Researcher: The target is a GIY-YIG domain-containing protein from Bradyrhizobium, possibly just one domain of it: MRGEPKAVKAKFGQLIRSPMVQFPNAGERLDVPRLQGVYIIYDPKGRVAHVGRTVRGKRGLHQRLSNHMQGKSSFVAKALDGKGSVLRGRYKYRFIEIKGNRLRAFLEAFAIGQLCPDHIGDGALLSE

The starting binder is a nanobody, numbered sequentially along its chain: EVQLVESGGGLVQAGGSLRLSCVASGIIIRLNLMAWYRQPPGNERDWVATIHGKRLTYADSVKGRFTVSRDNAKNTLYLQMNSLEPEDTATYYCWDHKNKIWGQGTLVTVSS

The predicted pose of the binder on its target:
Amino acid sequence: MRGEPKAVKAKFGQLIRSPMVQFPNAGERLDVPRLQGVYIIYDPKGRVAHVGRTVRGKRGLHQRLSNHMQGKSSFVAKALDGKGSVLRGRYKYRFIEIKGNRLRAFLEAFAIGQLCPDHIGDGALLSE
Amino acid sequence: EVQLVESGGGLVQAGGSLRLSCVASGIIIRLNLMAWYRQPPGNERDWVATIHGKRLTYADSVKGRFTVSRDNAKNTLYLQMNSLEPEDTATYYCWDHKNKIWGQGTLVTVSS
């Protein structure tokens, strides 16, 4: 546990320096790992719209970002009027693979506090 | 084994242009998310640009001045740098995001 704050800070540095990638256009593949991780979604103006993590599901980051594009998320419901297709070709993302559940949760919380995304999901407020 | 080899760096006057090359082996660059990074002296590596398929993104500091392109036949990634400024001085690296592989880097020095 002594090294956890340093590990979180190091992984946040890796996340915000990872490649920024545009969401795929219609007909293009979403090419992200099917591994667990943390991600940032940016609007077309480069503002941080959302920070999230994977918590379940075998397809990890791929499934989570696909759900956003399909309109199956709180972020898209609240921020995009349920229209996940708006992400395609307009929004951008960054991600990092994080295997451990605990580190992913801490990294997501740290990134939310550092980046102050426009959308904060229900779980991000820690009300549940 | 995946290898990335950058070239084309050098000394250039402010306002000038350079084209960097990154020759890849062990991967097909058309299929991978590829990126350019730069490391200014005494600083960390910063993201510059991404190419994935036909989608391109650029850091705000280089947008409009730098262009990424790819020659699939030569398995080579390019970075065309125009209107260079002294702040662009750095070692430039090619990055294969899937395999987490860096090239050795090529130094660009922009004199004022």

Where do they meet?

Modeller: Mainly along the target's loop around Pro19, Met20, Val21 and Gln22, with Arg17, Glu28, Asp31, Lys92 and Phe95 also involved. The binder uses its three CDR loops and framework residues Tyr37, Glu44 and Trp47. Every structure and outcome here is computed, not measured.

Researcher: Each step edits the binder's best design so far, the incumbent. How does asparagine in place of Arg55, in CDR2, affect the bound state?

Modeller: It is predicted to destabilise it. Asparagine keeps the hydrogen bond to the target's Gln22 backbone but loses arginine's contact with Pro24 and salt bridge to Glu28. Nothing compensates, which probably explains the cost.

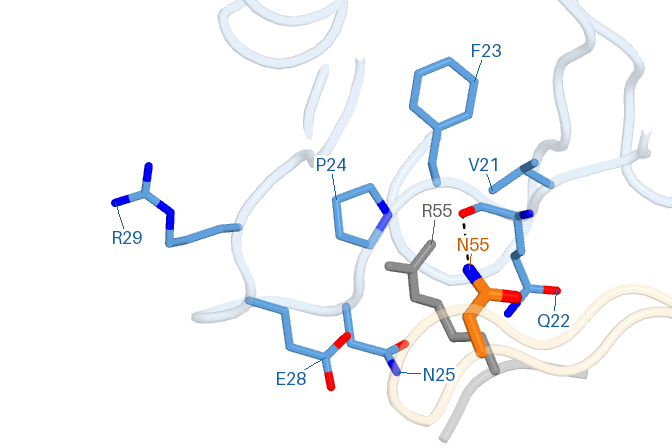
Asparagine in place of Arg55 near Gln22, Pro24 and Glu28, with the old side chain gray, the new one orange and target residues blue. These views use one predicted model apiece and draw its polar contacts as dashes; the description keeps to bonds found in a majority of the models.

Researcher: Would you expect valine in place of Thr57, also in CDR2, to loosen the hold?

Modeller: No, the predicted hold tightens, and this becomes the incumbent. Threonine's hydrogen bond to the target's Met20 backbone goes, but valine nestles against Met20 and Val21 while still meeting Gln22 and Lys92. A nonpolar group of similar size seems to suit this patch.

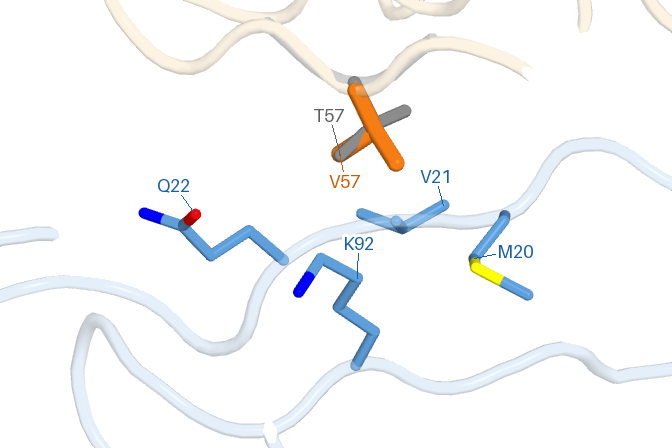
Valine in place of Thr57, with target Met20, Val21, Gln22 and Lys92.

Researcher: Does tryptophan in place of His97, in CDR3, hurt or help?

Modeller: It hurts predicted binding. Histidine lies against the target's Pro19 and Phe95. Tryptophan keeps Phe95 but trades Pro19 for Pro33, perhaps because the larger ring cannot fit the same space.

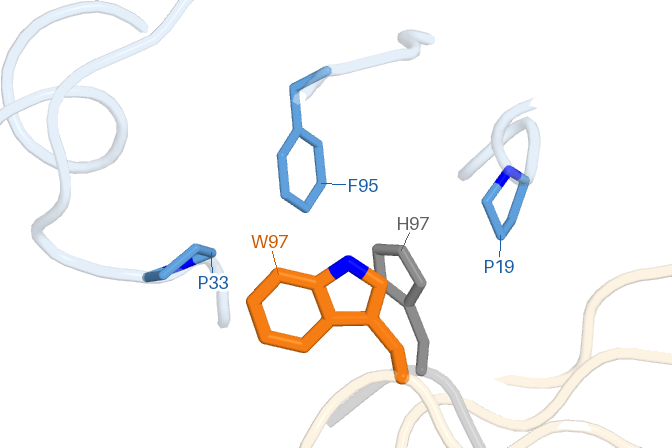
Tryptophan in place of His97, with target Pro19, Pro33 and Phe95.

Researcher: What is the impact of asparagine in place of His97?

Modeller: The modelled bound state is essentially unaltered, so histidine stays. Asparagine keeps the target's Pro19 and loses Phe95, suggesting that Pro19 matters more to this position.

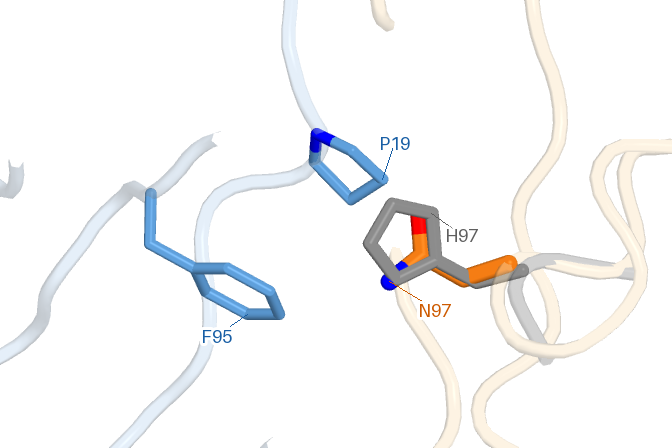
Asparagine in place of His97, with target Pro19 and Phe95.

Researcher: Would asparagine in place of Gly53, in CDR2, loosen the hold?

Modeller: No, the predicted hold is about the same, and the edit is not kept. Neither residue makes a lasting contact with the target in this setting.

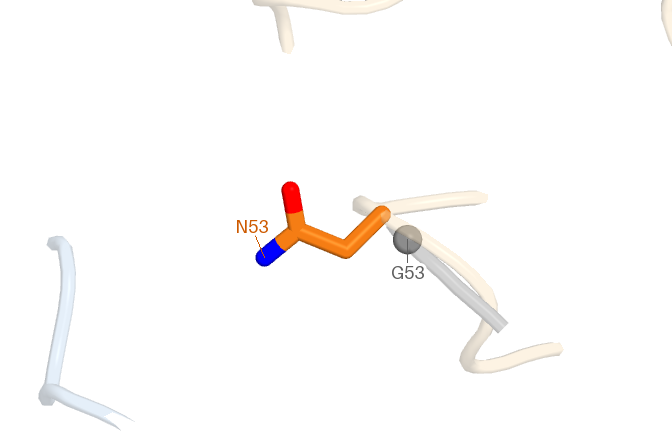
Asparagine in place of Gly53, with no target residue close enough to draw.

Researcher: Do leucine in place of Arg55 and asparagine in place of His97 together hurt or help?

Modeller: They hurt, in the prediction. Leucine still touches the target's Gln22 but loses the backbone hydrogen bond, Pro24 and the Glu28 salt bridge. Asn97 again gives up Phe95, which was neutral alone, so leucine is the likelier cause.

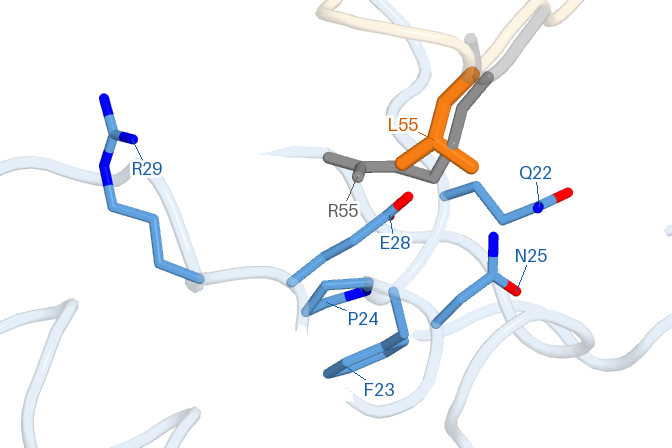
Leucine in place of Arg55, with target Gln22, Pro24 and Glu28.

Researcher: How would you characterise arginine in place of Leu33, in CDR1, with leucine in place of His52, in CDR2?

Modeller: The modelled bound state is greatly destabilised, with no reliable placement of the binder. Leu33 sat against the target's Pro19 and Val21, and His52 hydrogen-bonded to Asp31. Putting charge on a nonpolar patch or removing a polar partner could each be responsible.

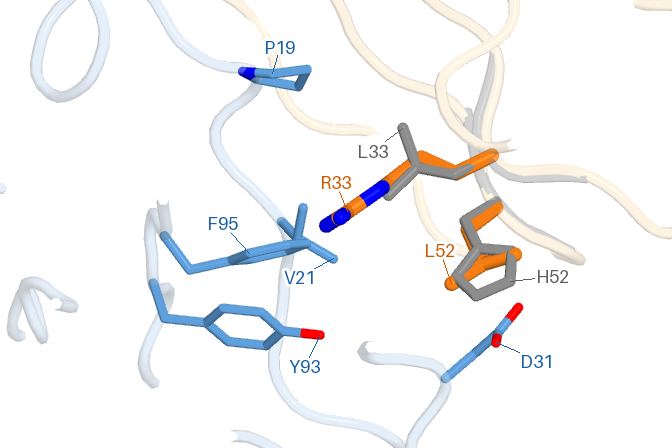
Arginine in place of Leu33 and leucine in place of His52, overlaid on the incumbent's pose near target Pro19, Val21 and Asp31.

Researcher: Would you expect isoleucine in place of Val57 to loosen the hold?

Modeller: Yes, the predicted hold loosens sharply. Isoleucine meets the same target residues, Met20, Val21, Gln22 and Lys92, and the binder's Glu44 even gains contact with Arg17. The contacts don't explain the loss, though the extra carbon may crowd the site.

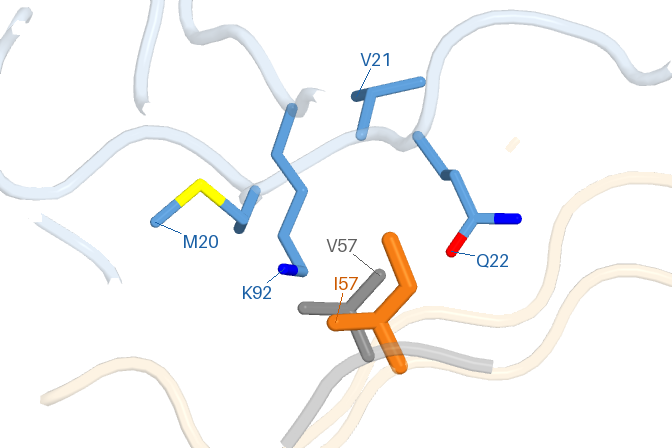
Isoleucine in place of Val57, with target Met20, Val21, Gln22 and Lys92.

Researcher: Does threonine in place of Leu33 hurt or help?

Modeller: It hurts predicted binding. Threonine leaves the target's Pro19 and Val21 to hydrogen-bond with Asp31. The binder's His52 loses its own bond to Asp31, while Arg55 picks up Phe23. The new polar contacts apparently cannot repay the lost nonpolar ones.

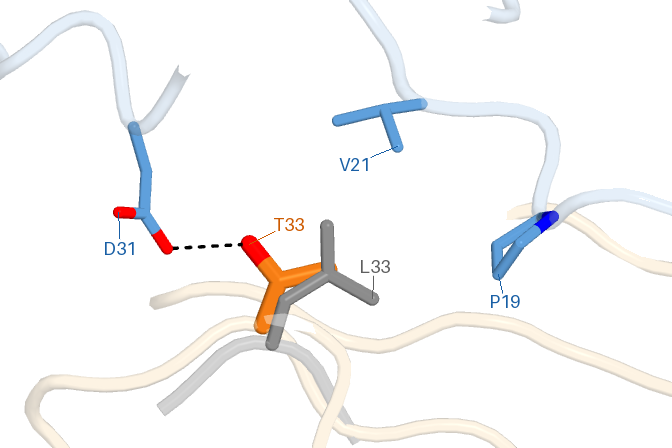
Threonine in place of Leu33, with target Pro19, Val21 and Asp31.

Researcher: What does isoleucine in place of Thr50, in CDR2, do to the bound state?

Modeller: It is predicted to destabilise it severely, leaving no dependable binding position. Threonine hydrogen-bonds to the target's Met20 backbone. Isoleucine lacks the hydroxyl and is bulkier, and either difference could matter.

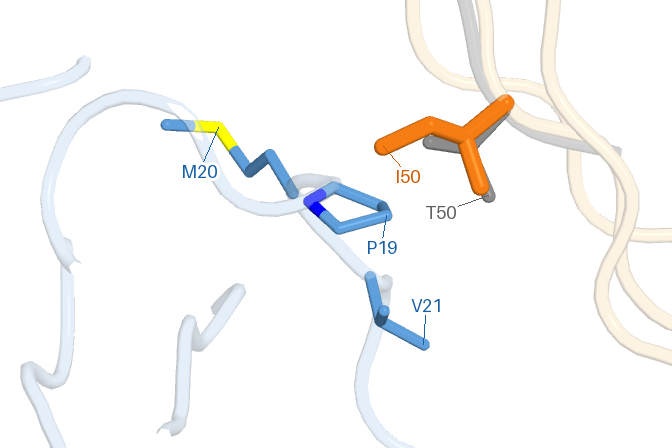
Isoleucine in place of Thr50, overlaid on the incumbent's pose near target Pro19, Met20 and Val21.

Researcher: Would isoleucine in place of Thr50 loosen the hold when paired with tyrosine in place of His97?

Modeller: Yes, the computed hold is far looser, and the binder's placement is again uncertain. Ile50 did that alone, so we learn only that tyrosine, replacing histidine beside the target's Pro19 and Phe95, does not rescue it.

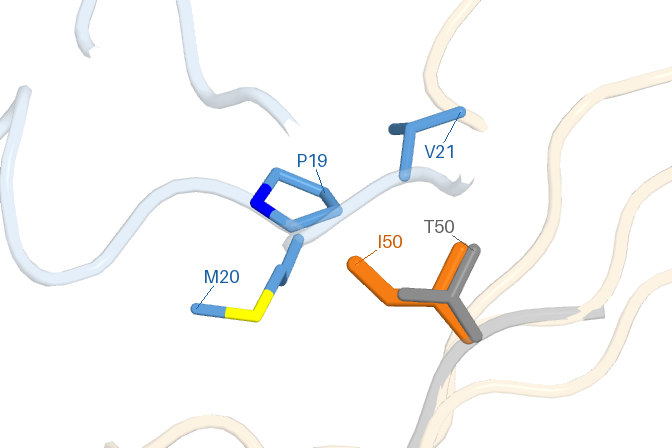
Isoleucine in place of Thr50, from the paired edits, overlaid on the incumbent's pose near target Pro19, Met20 and Val21.

Researcher: Do serine in place of Val57 and aspartate in place of His97 hurt or help?

Modeller: They hurt predicted binding badly, and no trustworthy arrangement emerges. Serine offers less nonpolar surface to the target's Met20 and Val21, while aspartate brings charge toward Pro19 and Phe95. Their effects cannot be separated.

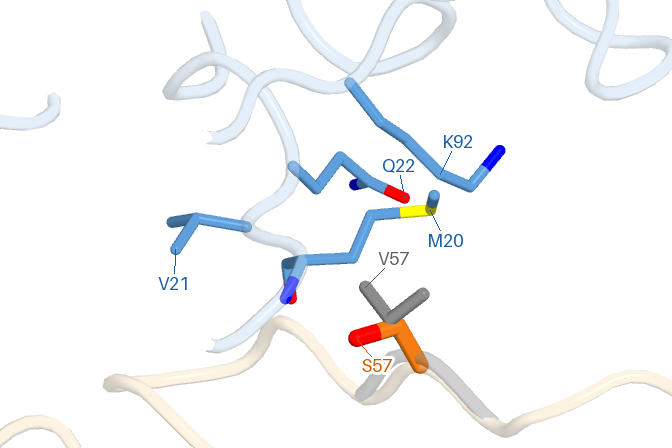
Serine in place of Val57, overlaid on the incumbent's pose near target Met20, Val21, Gln22 and Lys92.

Researcher: What is the impact of asparagine in place of Gly53 with glycine in place of Arg55?

Modeller: The modelled bound state is stabilised, and the pair enters the incumbent. Gly55 only grazes the target's Gln22, giving up arginine's other contacts, but Asn53 now rests against Glu28 and hydrogen-bonds to the Arg29 backbone. The binder's His52 switches its hydrogen bond from Asp31 to that backbone, and both it and Thr50 gain contact with Val21.

Asn53 was neutral alongside Arg55, so I infer that glycine lets CDR2 settle differently, a freedom asparagine and leucine at 55 would not offer. Glycine alone is untested.

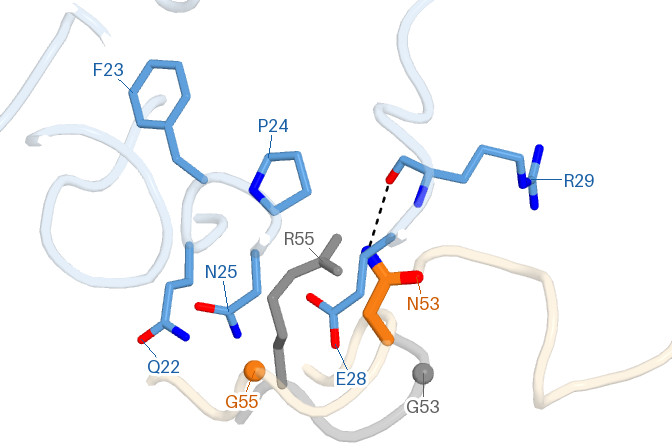
Glycine in place of Arg55 and asparagine in place of Gly53, with target Gln22, Pro24, Glu28 and Arg29.

Researcher: Would you expect tyrosine in place of Lys54, in CDR2, to loosen the hold?

Modeller: Yes, the predicted hold loosens. Lys54 makes a backbone hydrogen bond with the target's Glu28. Tyrosine instead lies against Val21, Phe23, Pro24 and Glu28 and bonds to Tyr93. However, the binder's Thr50 and His52 lose Val21, and His52 returns from Arg29 to Asp31. The ring seems to gain contacts at its neighbours' expense.

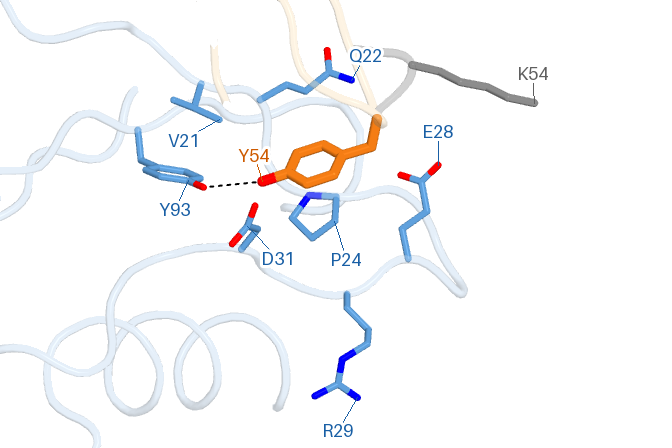
Tyrosine in place of Lys54, with target Val21, Pro24, Glu28 and Tyr93.

Researcher: Does tyrosine in place of Leu33 hurt or help?

Modeller: It hurts predicted binding greatly, and the binder finds no convincing position. The ring may be too large for leucine's space beside the target's Pro19 and Val21.

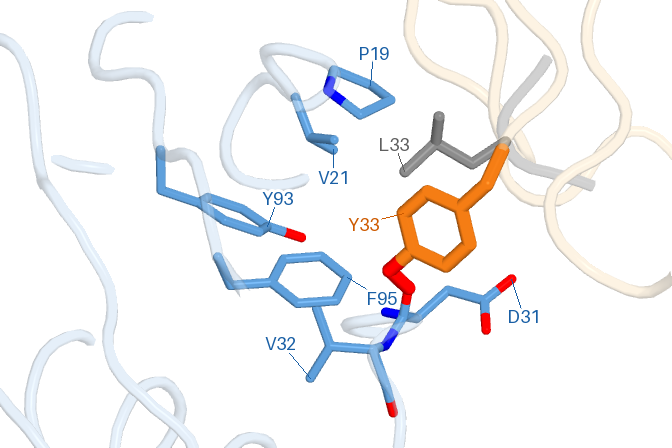
Tyrosine in place of Leu33, overlaid on the incumbent's pose near target Pro19, Val21 and Phe95.

Researcher: How does phenylalanine in place of Leu33 affect the bound state?

Modeller: It is predicted to destabilise it strongly. Phenylalanine keeps the target's Pro19 and Val21 and adds Phe95, but the binder's His52 and Lys54 lose their hydrogen bonds to Arg29 and Glu28, and His97 loses Pro19. With no hydroxyl to blame, bulk looks like the problem for both rings.

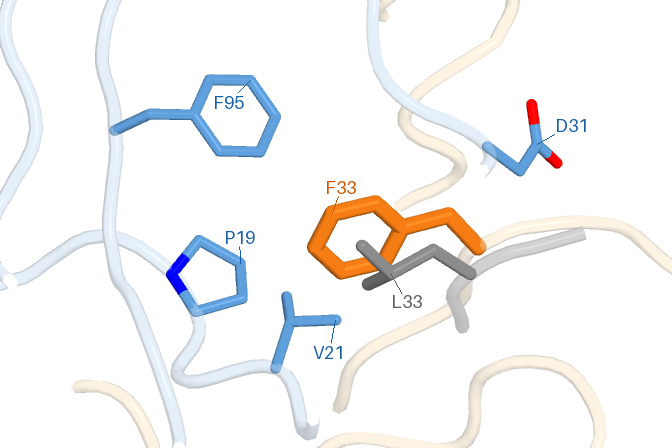
Phenylalanine in place of Leu33, with target Pro19, Val21 and Phe95.

Researcher: Would phenylalanine in place of Leu31, in CDR1, with arginine in place of Asn53 loosen the hold?

Modeller: Yes, the modelled hold loosens. Leu31's backbone hydrogen bond to the target's Arg29 goes, and phenylalanine merely brushes Asp31. Arg53 still meets Glu28 but replaces asparagine's hydrogen bond with a positive charge near Arg29. The binder's His52 and Lys54 also lose their bonds to this loop. Repulsion is plausible, but neither edit is isolated.

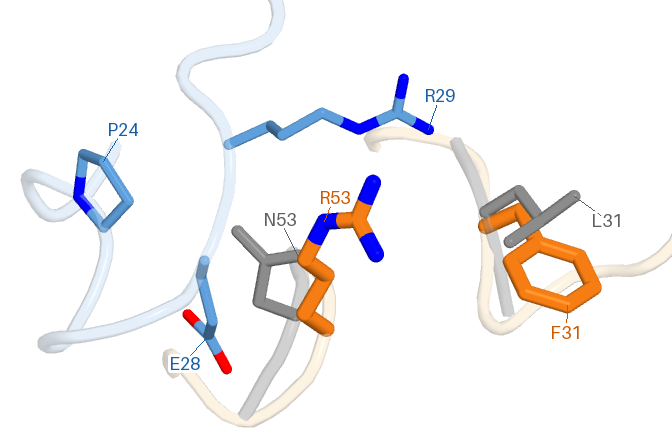
Arginine in place of Asn53 and phenylalanine in place of Leu31, with target Pro24, Glu28 and Arg29.

Researcher: Does isoleucine in place of Leu33 hurt or help?

Modeller: It helps predicted binding and joins the incumbent. Isoleucine keeps the target's Val21 and exchanges Pro19 for Asp31 and Phe95, while the binder's Thr50 gains Pro19. The same volume, branched differently, apparently fits better without displacing CDR2.

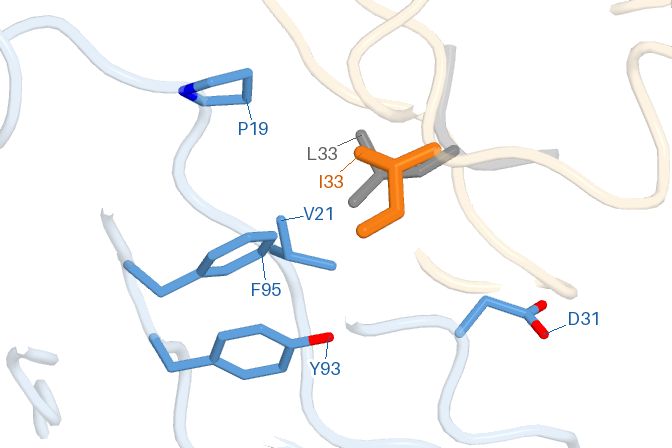
Isoleucine in place of Leu33, with target Pro19, Val21, Asp31 and Phe95.

Researcher: What is the impact of glutamine in place of Leu56, in CDR2?

Modeller: The computed bound state is about unchanged, so leucine stays. Either residue only skims the target's Gln22. The binder's Leu31 and Lys98 gain contacts with Arg29 and Asp31 respectively, to no clear benefit.

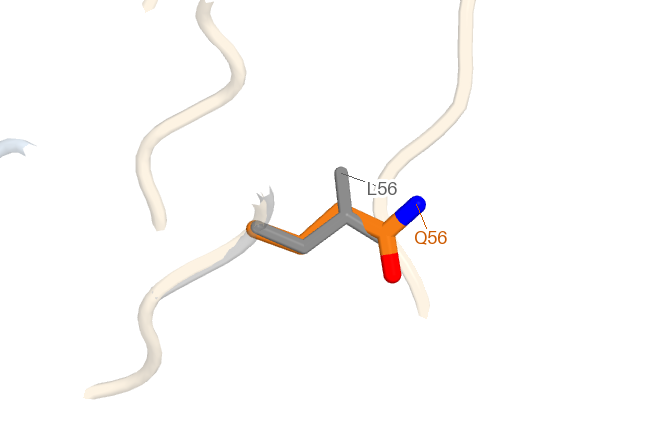
Glutamine in place of Leu56, with no target residue close enough to draw.

Researcher: Which design is best overall?

Modeller: The one carrying Ile33, Asn53, Gly55 and Val57. It is predicted to bind far better than the start, with a confidently modelled interface: EVQLVESGGGLVQAGGSLRLSCVASGIIIRLNIMAWYRQPPGNERDWVATIHNKGLVYADSVKGRFTVSRDNAKNTLYLQMNSLEPEDTATYYCWDHKNKIWGQGTLVTVSS

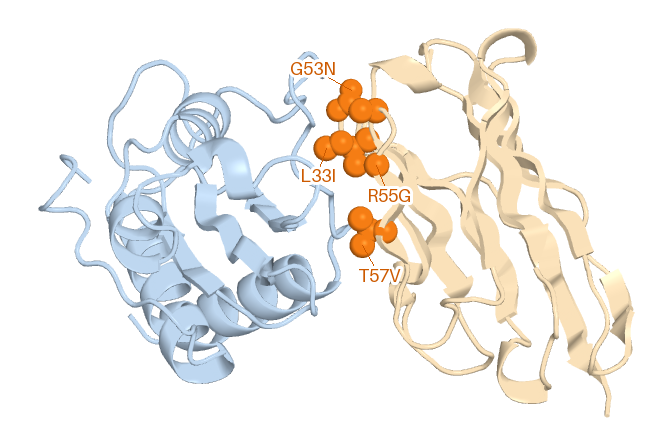
The final complex, with the target pale blue, the binder pale orange and side chains that differ from the start as orange spheres.

Researcher: What does this target want from a binder?

Modeller: The predictions favor closely fitted nonpolar cover over its Pro19, Met20, Val21 and Phe95, bordered by hydrogen bonds to its backbone. On the binder, that means isoleucine at 33, valine at 57 and threonine at 50, whose hydroxyl can bond to Met20. Histidine or asparagine serves at 97. His52, Asn53 and Lys54 engage the target's Glu28 and Arg29, with Asn53 paired with glycine at 55. Ala35, Tyr37 and Trp47 against Pro19, and Glu44's salt bridge to Arg17, are present in both the starting and final designs but untested.

The predictions argue against aromatic rings or threonine at 33, isoleucine at 50 or 57, tyrosine at 54, tryptophan at 97, asparagine or leucine at 55 and, less certainly, positive charge near the target's Arg29. Extra contacts tend not to pay when they disturb the way CDR2 sits.